Client: What surface does my nanobody cover on its target, a DUF6869 domain-containing protein from Gammaproteobacteria?

Target sequence: MNALPELVSAYLIHYRSKDDALAWAYEAVDCAMHDLEHGVSLCLALIEAATNDAEIAYVASGPLEDLLTRVGCAAAEALEAPARRSSKVRLALSCVWLSPKASAYKKWYSLTQQYAYKNQGVGF

Starting nanobody: QVQLQESGGGLVQAGGSLRLSCTTSGLTLRIRLMSWFRQAPGEEREFVGAIGRVSDNTDYADSVKGRFTISRDNAKNTFYLQMNSLKTEDTAVYYCAAAEVVSGRGPESYDYWGQGTQVTVSS

Here is the predicted structure of the unmutated complex.
Amino acid sequence: MNALPELVSAYLIHYRSKDDALAWAYEAVDCAMHDLEHGVSLCLALIEAATNDAEIAYVASGPLEDLLTRVGCAAAEALEAPARRSSKVRLALSCVWLSPKASAYKKWYSLTQQYAYKNQGVGF
Amino acid sequence: QVQLQESGGGLVQAGGSLRLSCTTSGLTLRIRLMSWFRQAPGEEREFVGAIGRVSDNTDYADSVKGRFTISRDNAKNTFYLQMNSLKTEDTAVYYCAAAEVVSGRGPESYDYWGQGTQVTVSS
């Protein structure tokens, strides 16, 4: 079982280099996206480790979307406070593509509207 | 290293139905988006529709909306295109495609392609 910083690093290096030798990181991240606490913690660590918007979108369209789909509304609820504190988390949430039928949809949508509303109220 | 293989093409009469399959293999956890495209002779590849790898979210071209349905079976690493109420203008080579990053509808957004399967709709 690899430590959290090693997994985060391997996942993002795998994206950057497309090195198939790091495929274990994909499997470990996928496995974690079935658990609320571990999945939320890992997604936040991945988002914070991302160095540009493309990497944030990569994390969002993969593990973050998987977490919201598999764990559902509880994951979206757990992401509310991080979304208030971090523009990277807000950007990641805006890159997620959820079905209107998903259990997390209403809460996730509300969080994305808070991001747009807050930007509107601050300078939009 | 992801491989895609289509099956299920053939000849069908207008008004009929056909189901295409696309089997994925290799490092499939890289895939974020699965799509069907089609290409008639002398034309550009045209987006038909897409489905997320994990989410049930789908997107369809206006020309096929209501007639075509994309679905998947993750246990079999396969996704499908169910084509109903077929018209002669649906005649084309159909391709499955996969993307590592969700970025758009154009064929340039897709990293992996199948070889294509012919669908011919006769009147």

Consultant: It covers a helical face with the target's aromatic Y26 and Y58 and acidic D66, plus loops carrying K18, D20 and W97. Numbering runs sequentially along each chain, without an antibody scheme, and every mutation is in the binder. All structures and binding effects here are computed estimates, untested by experiment.

Client: Is L to T at position 33 a gain-of-affinity substitution?

Consultant: No, it reduces predicted affinity. L33 in CDR1 rests against the target's W97, and with threonine no reliable binding pose emerges. The shorter, more polar side chain probably covers that ring poorly.

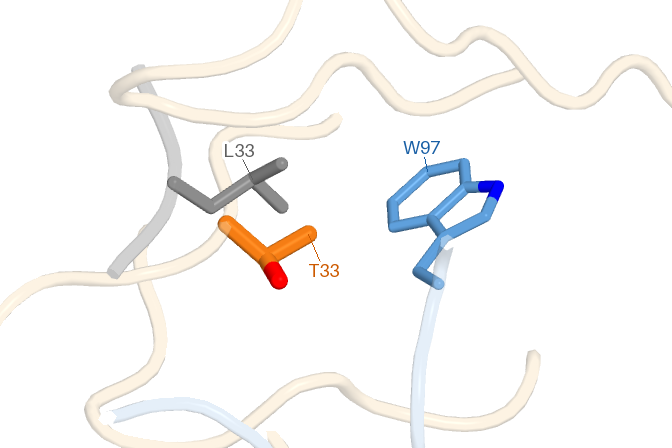
L to T at position 33 near W97, with the old side chain gray, the new one orange and target residues blue. These views use one predicted model apiece and draw its polar contacts as dashes; the text counts only contacts that most of the models share.

Client: Does L to Y at position 29 confer improved recognition of the target?

Consultant: Yes, predicted recognition improves greatly, making this the baseline. Leucine in CDR1 lies against the target's Y26, E27 and D30. Tyrosine packs against Y26 and H14, hydrogen-bonds to H14 and D20, and adds a backbone hydrogen bond to Y26. A ring with a polar tip seems to suit this mixed surface. Nearby, binder R32 trades a hydrogen bond to target Y11 for a salt bridge with D66.

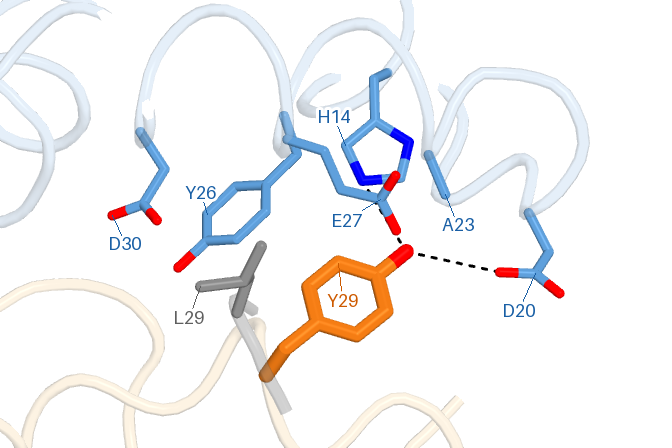
L to Y at position 29, with target H14, D20, Y26, E27 and D30.

Client: Is G to E at position 52 harmful or helpful to the complex?

Consultant: Very harmful, the predictions say. This CDR2 glycine only grazes the target's W97, yet glutamate leaves no dependable pose. There may be too little room for a side chain.

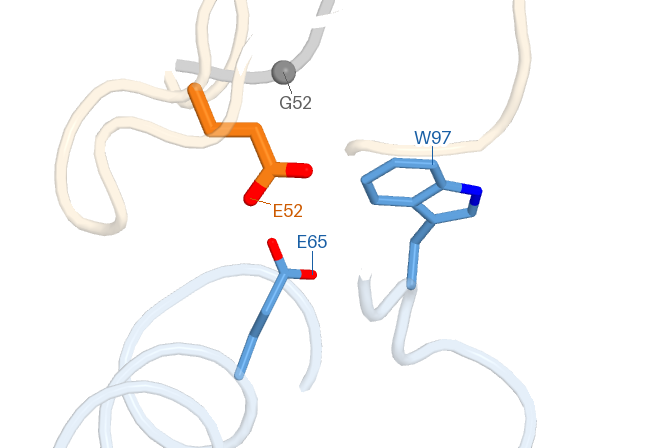
G to E at position 52, with target E65 and W97.

Client: Does G to P at position 52 gain affinity?

Consultant: No, predicted affinity falls sharply, again without a credible pose. Proline is uncharged, but adds bulk beside the target's W97 and restricts a backbone that may need glycine's freedom.

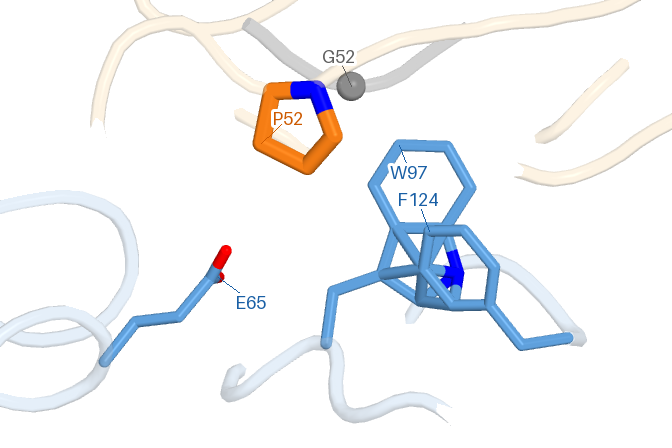
G to P at position 52, with target E65, W97 and F124.

Client: Does G to L at position 104 improve recognition?

Consultant: No, modelled recognition is essentially unaffected, so glycine stays. This CDR3 position brushes the target's tail, at G123 and F124 before and V122 and G123 after. Binder R30 gains contacts while several with target F124 disappear, perhaps cancelling out.

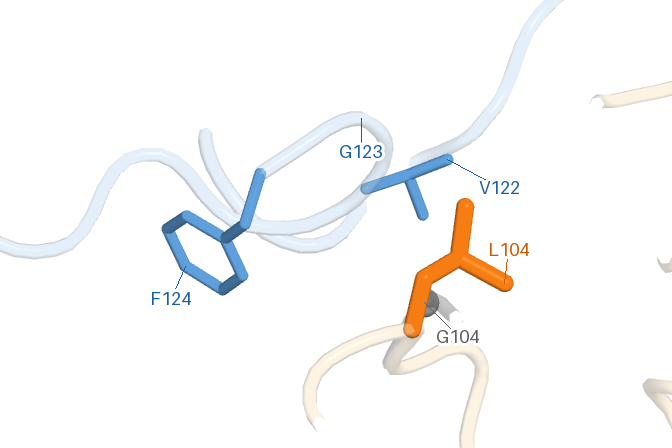
G to L at position 104, with target V122, G123 and F124.

Client: Is N to D at position 57 harmful or helpful?

Consultant: It is predicted to be very harmful. N57 in CDR2 lies along the target's W97, L98 and S99 and hydrogen-bonds to the L98 backbone. Aspartate yields no trustworthy pose. It has a similar shape, but brings a charge and lacks the amide's hydrogen-bond donor.

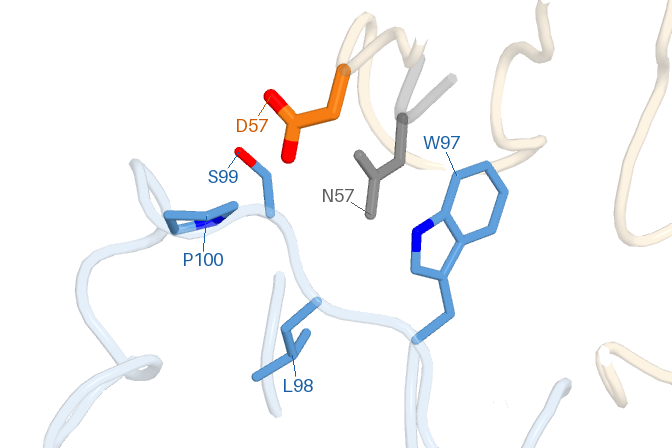
N to D at position 57, with target W97, L98 and S99.

Client: Is N to S at position 57 a gain for affinity?

Consultant: No, computed affinity drops. Serine hydrogen-bonds to the target backbone at W97 and S99, but loses the L98 bond and packs only against W97. Both replacements suggest that this loop prefers asparagine's combination of reach and neutral amide.

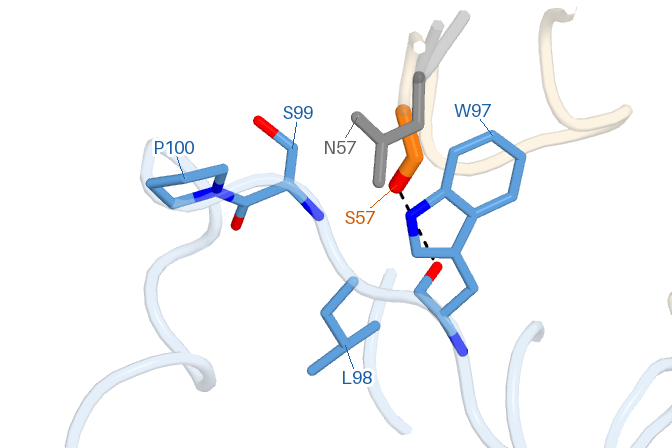
N to S at position 57, beside the target loop from W97 to P100.

Client: Does R to H at position 32 give better recognition?

Consultant: Yes, predicted recognition improves, and this becomes the baseline. The CDR1 residue keeps its contacts with the target's S61 and G62, gives up the D66 salt bridge and gains packing against Y58. A compact ring apparently suits this spot better than a long, charged chain.

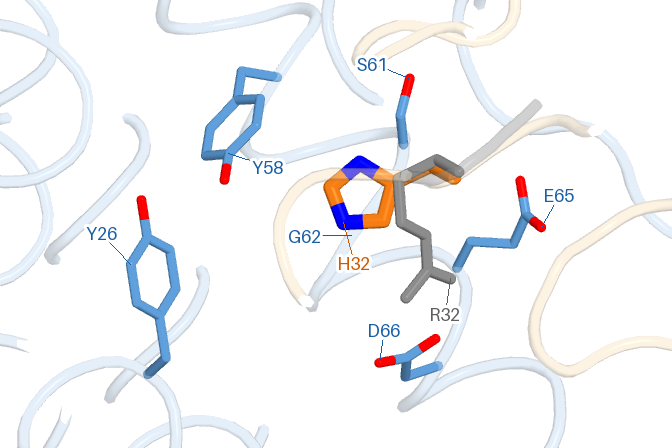
R to H at position 32, with target Y58, S61, G62 and D66.

Client: Is G to R at position 52 harmful or helpful?

Consultant: Strongly harmful in the model. Unlike glycine, arginine forms a salt bridge with the target's E65 and packs against W97. However, binder V102 loses W97 and binder A50 loses F124, suggesting that the added bulk disturbs the surrounding fit.

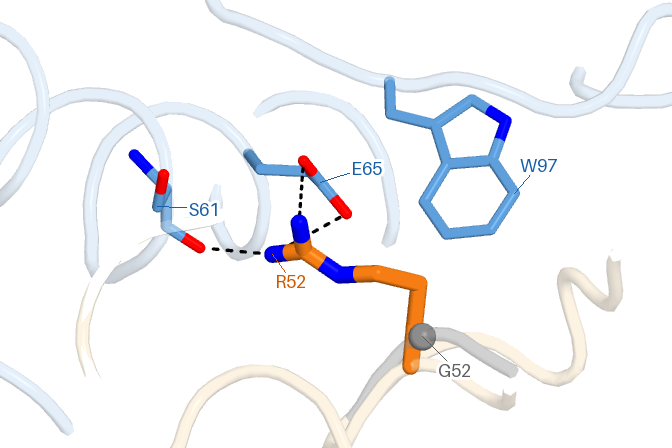
G to R at position 52, with target S61, E65 and W97.

Client: Does E to R at position 108 raise affinity?

Consultant: No, predicted affinity is about the same, so the baseline stands. Neither side chain at this CDR3 position keeps a steady hold on the target, which probably explains why reversing the charge matters little.

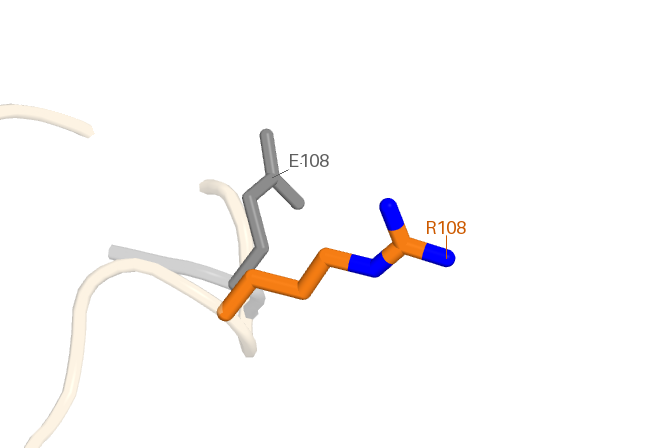
E to R at position 108, with no target residue close enough to draw.

Client: Does R to S at position 30 improve recognition?

Consultant: Yes, recognition is predicted to improve, and serine joins the baseline. Arginine in CDR1 touches the target's Y15 and hydrogen-bonds to its backbone, but also presses against the positive K18. Serine instead hydrogen-bonds to H14 and nestles against H14 and Y26, while binder E100 gains a salt bridge with K18. Relief of charge repulsion plausibly contributes.

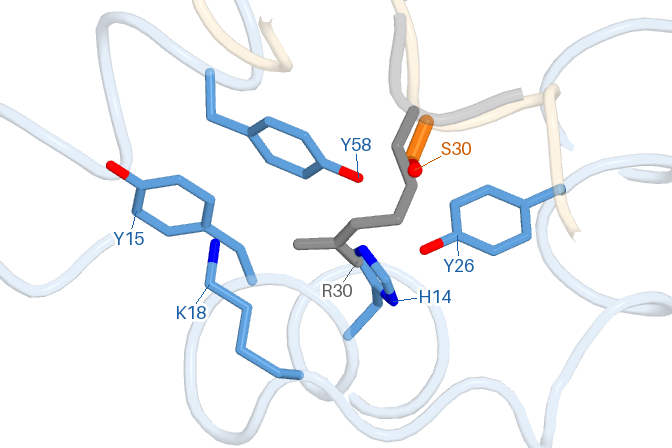
R to S at position 30, with target H14, Y15, K18 and Y26.

Client: Is S to A at position 103 harmful or helpful?

Consultant: Neither; it is predicted to be roughly neutral, and serine stays. This CDR3 residue bonds to the target's G123 from backbone to backbone, which alanine does too. The hydroxyl appears dispensable.

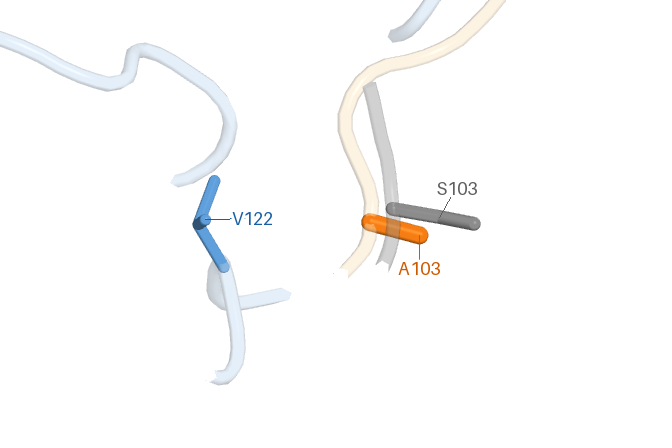
S to A at position 103, with target V122.

Client: With S30 now in the binder, does G to R at position 52 gain affinity?

Consultant: No, predicted affinity again drops steeply. Arginine reaches the target's E65 and W97 as before, but binder L33, F47 and A50 all lose F124. The salt bridge seems a poor exchange for that packing.

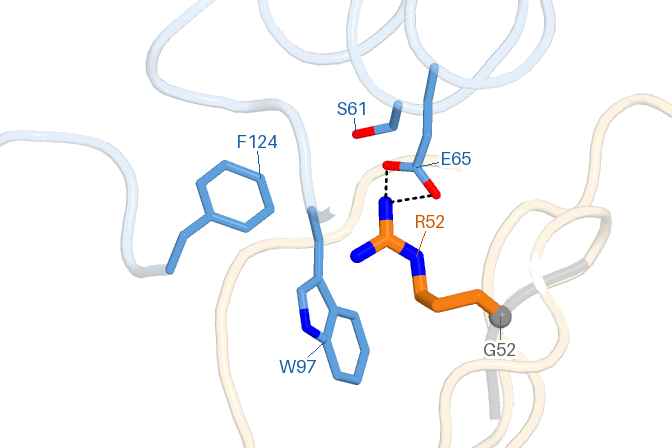
G to R at position 52, with target E65, W97 and F124.

Client: Does V to S at position 54 confer better recognition?

Consultant: No, modelled recognition worsens. Valine in CDR2 sits against the target's D66, T69 and R70, whereas serine makes no lasting contact. Binder N57 also loses its bond to target L98. Even these polar neighbours seem to offer a surface for valine's branched hydrocarbon.

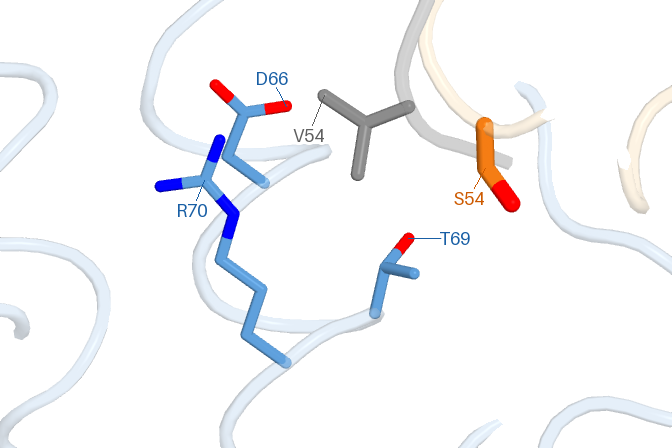
V to S at position 54, with target D66, T69 and R70.

Client: Is V to I at position 101 harmful or helpful?

Consultant: Roughly neutral in the predictions, so valine remains. Both residues at this CDR3 position pack against the target's A57 and Y58, with isoleucine exchanging Y15 for A54. The patch apparently accepts either branched hydrophobic side chain.

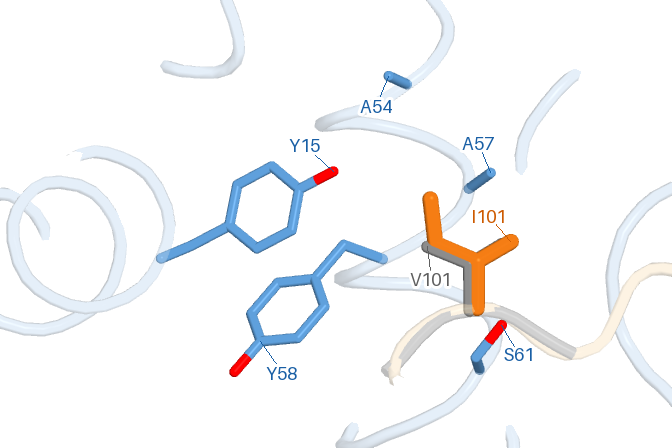
V to I at position 101, with target Y15, A54, A57 and Y58.

Client: Is D to S at position 56 a gain-of-affinity substitution?

Consultant: No, it greatly reduces predicted affinity. Neither residue at this CDR2 position steadily touches the target, so direct contacts don't explain it. Binder V54 loses target D66 and binder S30 loses its bond to H14, so aspartate might act indirectly by shaping the loop.

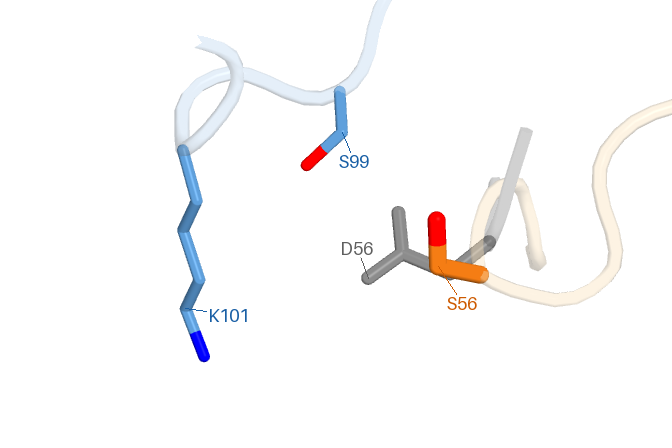
D to S at position 56, with target S99 and K101.

Client: Does T to G at position 58 improve recognition?

Consultant: No, predicted recognition is far worse, with no convincing pose. This CDR2 threonine only skims the target's W97, too little to explain the loss. Glycine may loosen the backbone between binder N57 and D59, which both contact that tryptophan.

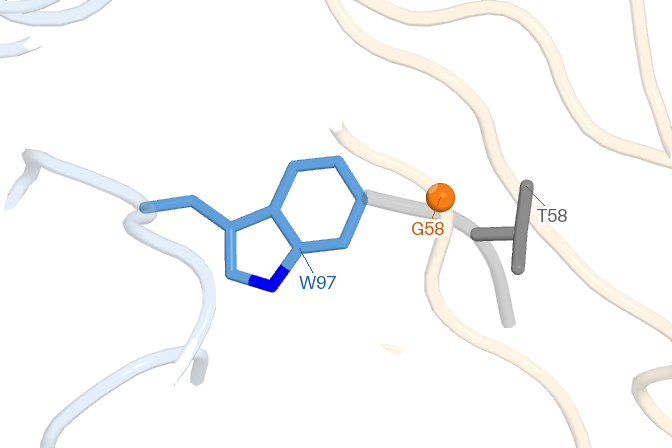
T to G at position 58, with target W97.

Client: Is S to D at position 55 harmful or helpful?

Consultant: Harmful, by prediction. Serine in CDR2 lightly touches the target's E65, T69 and W97. Aspartate keeps no steady contact, and binder V54 loses target D66 and R70. Repulsion from the target's acidic E65 and D66 is a possible cause.

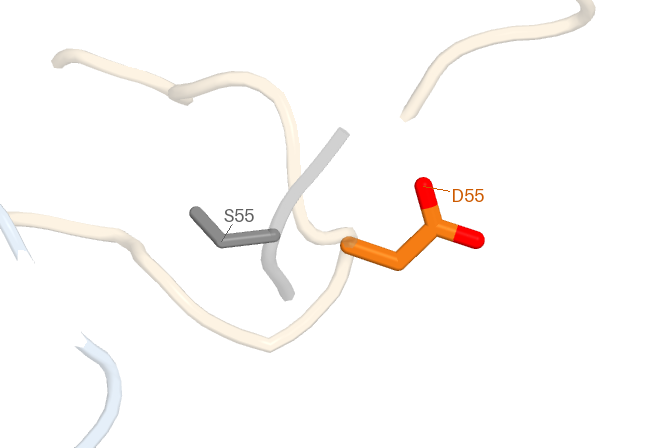
S to D at position 55, with the old binder overlaid on the new pose and no target residue close enough to draw.

Client: Which design comes out best overall?

Consultant: The one combining L to Y at position 29, R to S at position 30 and R to H at position 32. Its modelled interface is confident, and it is predicted to bind far better than the starting nanobody.

Final sequence: QVQLQESGGGLVQAGGSLRLSCTTSGLTYSIHLMSWFRQAPGEEREFVGAIGRVSDNTDYADSVKGRFTISRDNAKNTFYLQMNSLKTEDTAVYYCAAAEVVSGRGPESYDYWGQGTQVTVSS

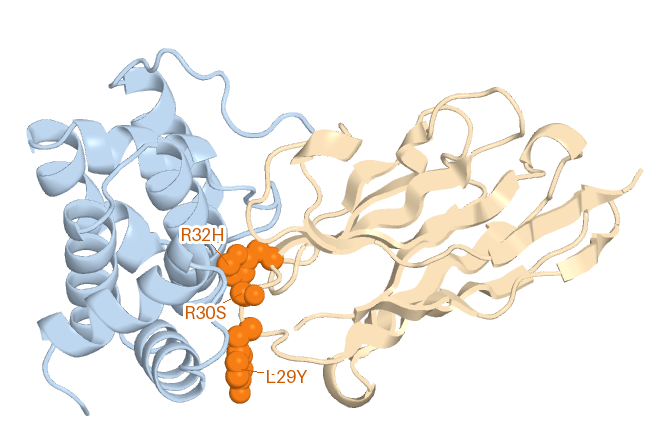
The final complex, with the target pale blue, the binder pale orange and side chains that differ from the start as orange spheres.

Client: What does this target want from a binder?

Consultant: In CDR1, the predictions favor an aromatic residue at 29 against the target's Y26, a small polar one at 30 beside H14, and histidine at 32 against Y58. They favor hydrophobic packing from binder L33 and V102 onto the target's W97 and F124, and valine or isoleucine at 101. In CDR2, they favor valine at 54 and asparagine at 57, along with G52, S55, D56 and T58, despite the scant contacts of those four. Binder R53 and E100 pair with target D66 and K18, though neither is varied here.

Positions 103, 104 and 108 tolerate the replacements tried, without predicted benefit. The predictions argue against bulk at 52, acids at 55 or 57, smaller polar residues at 33 or 54, and positive charge beside the target's K18.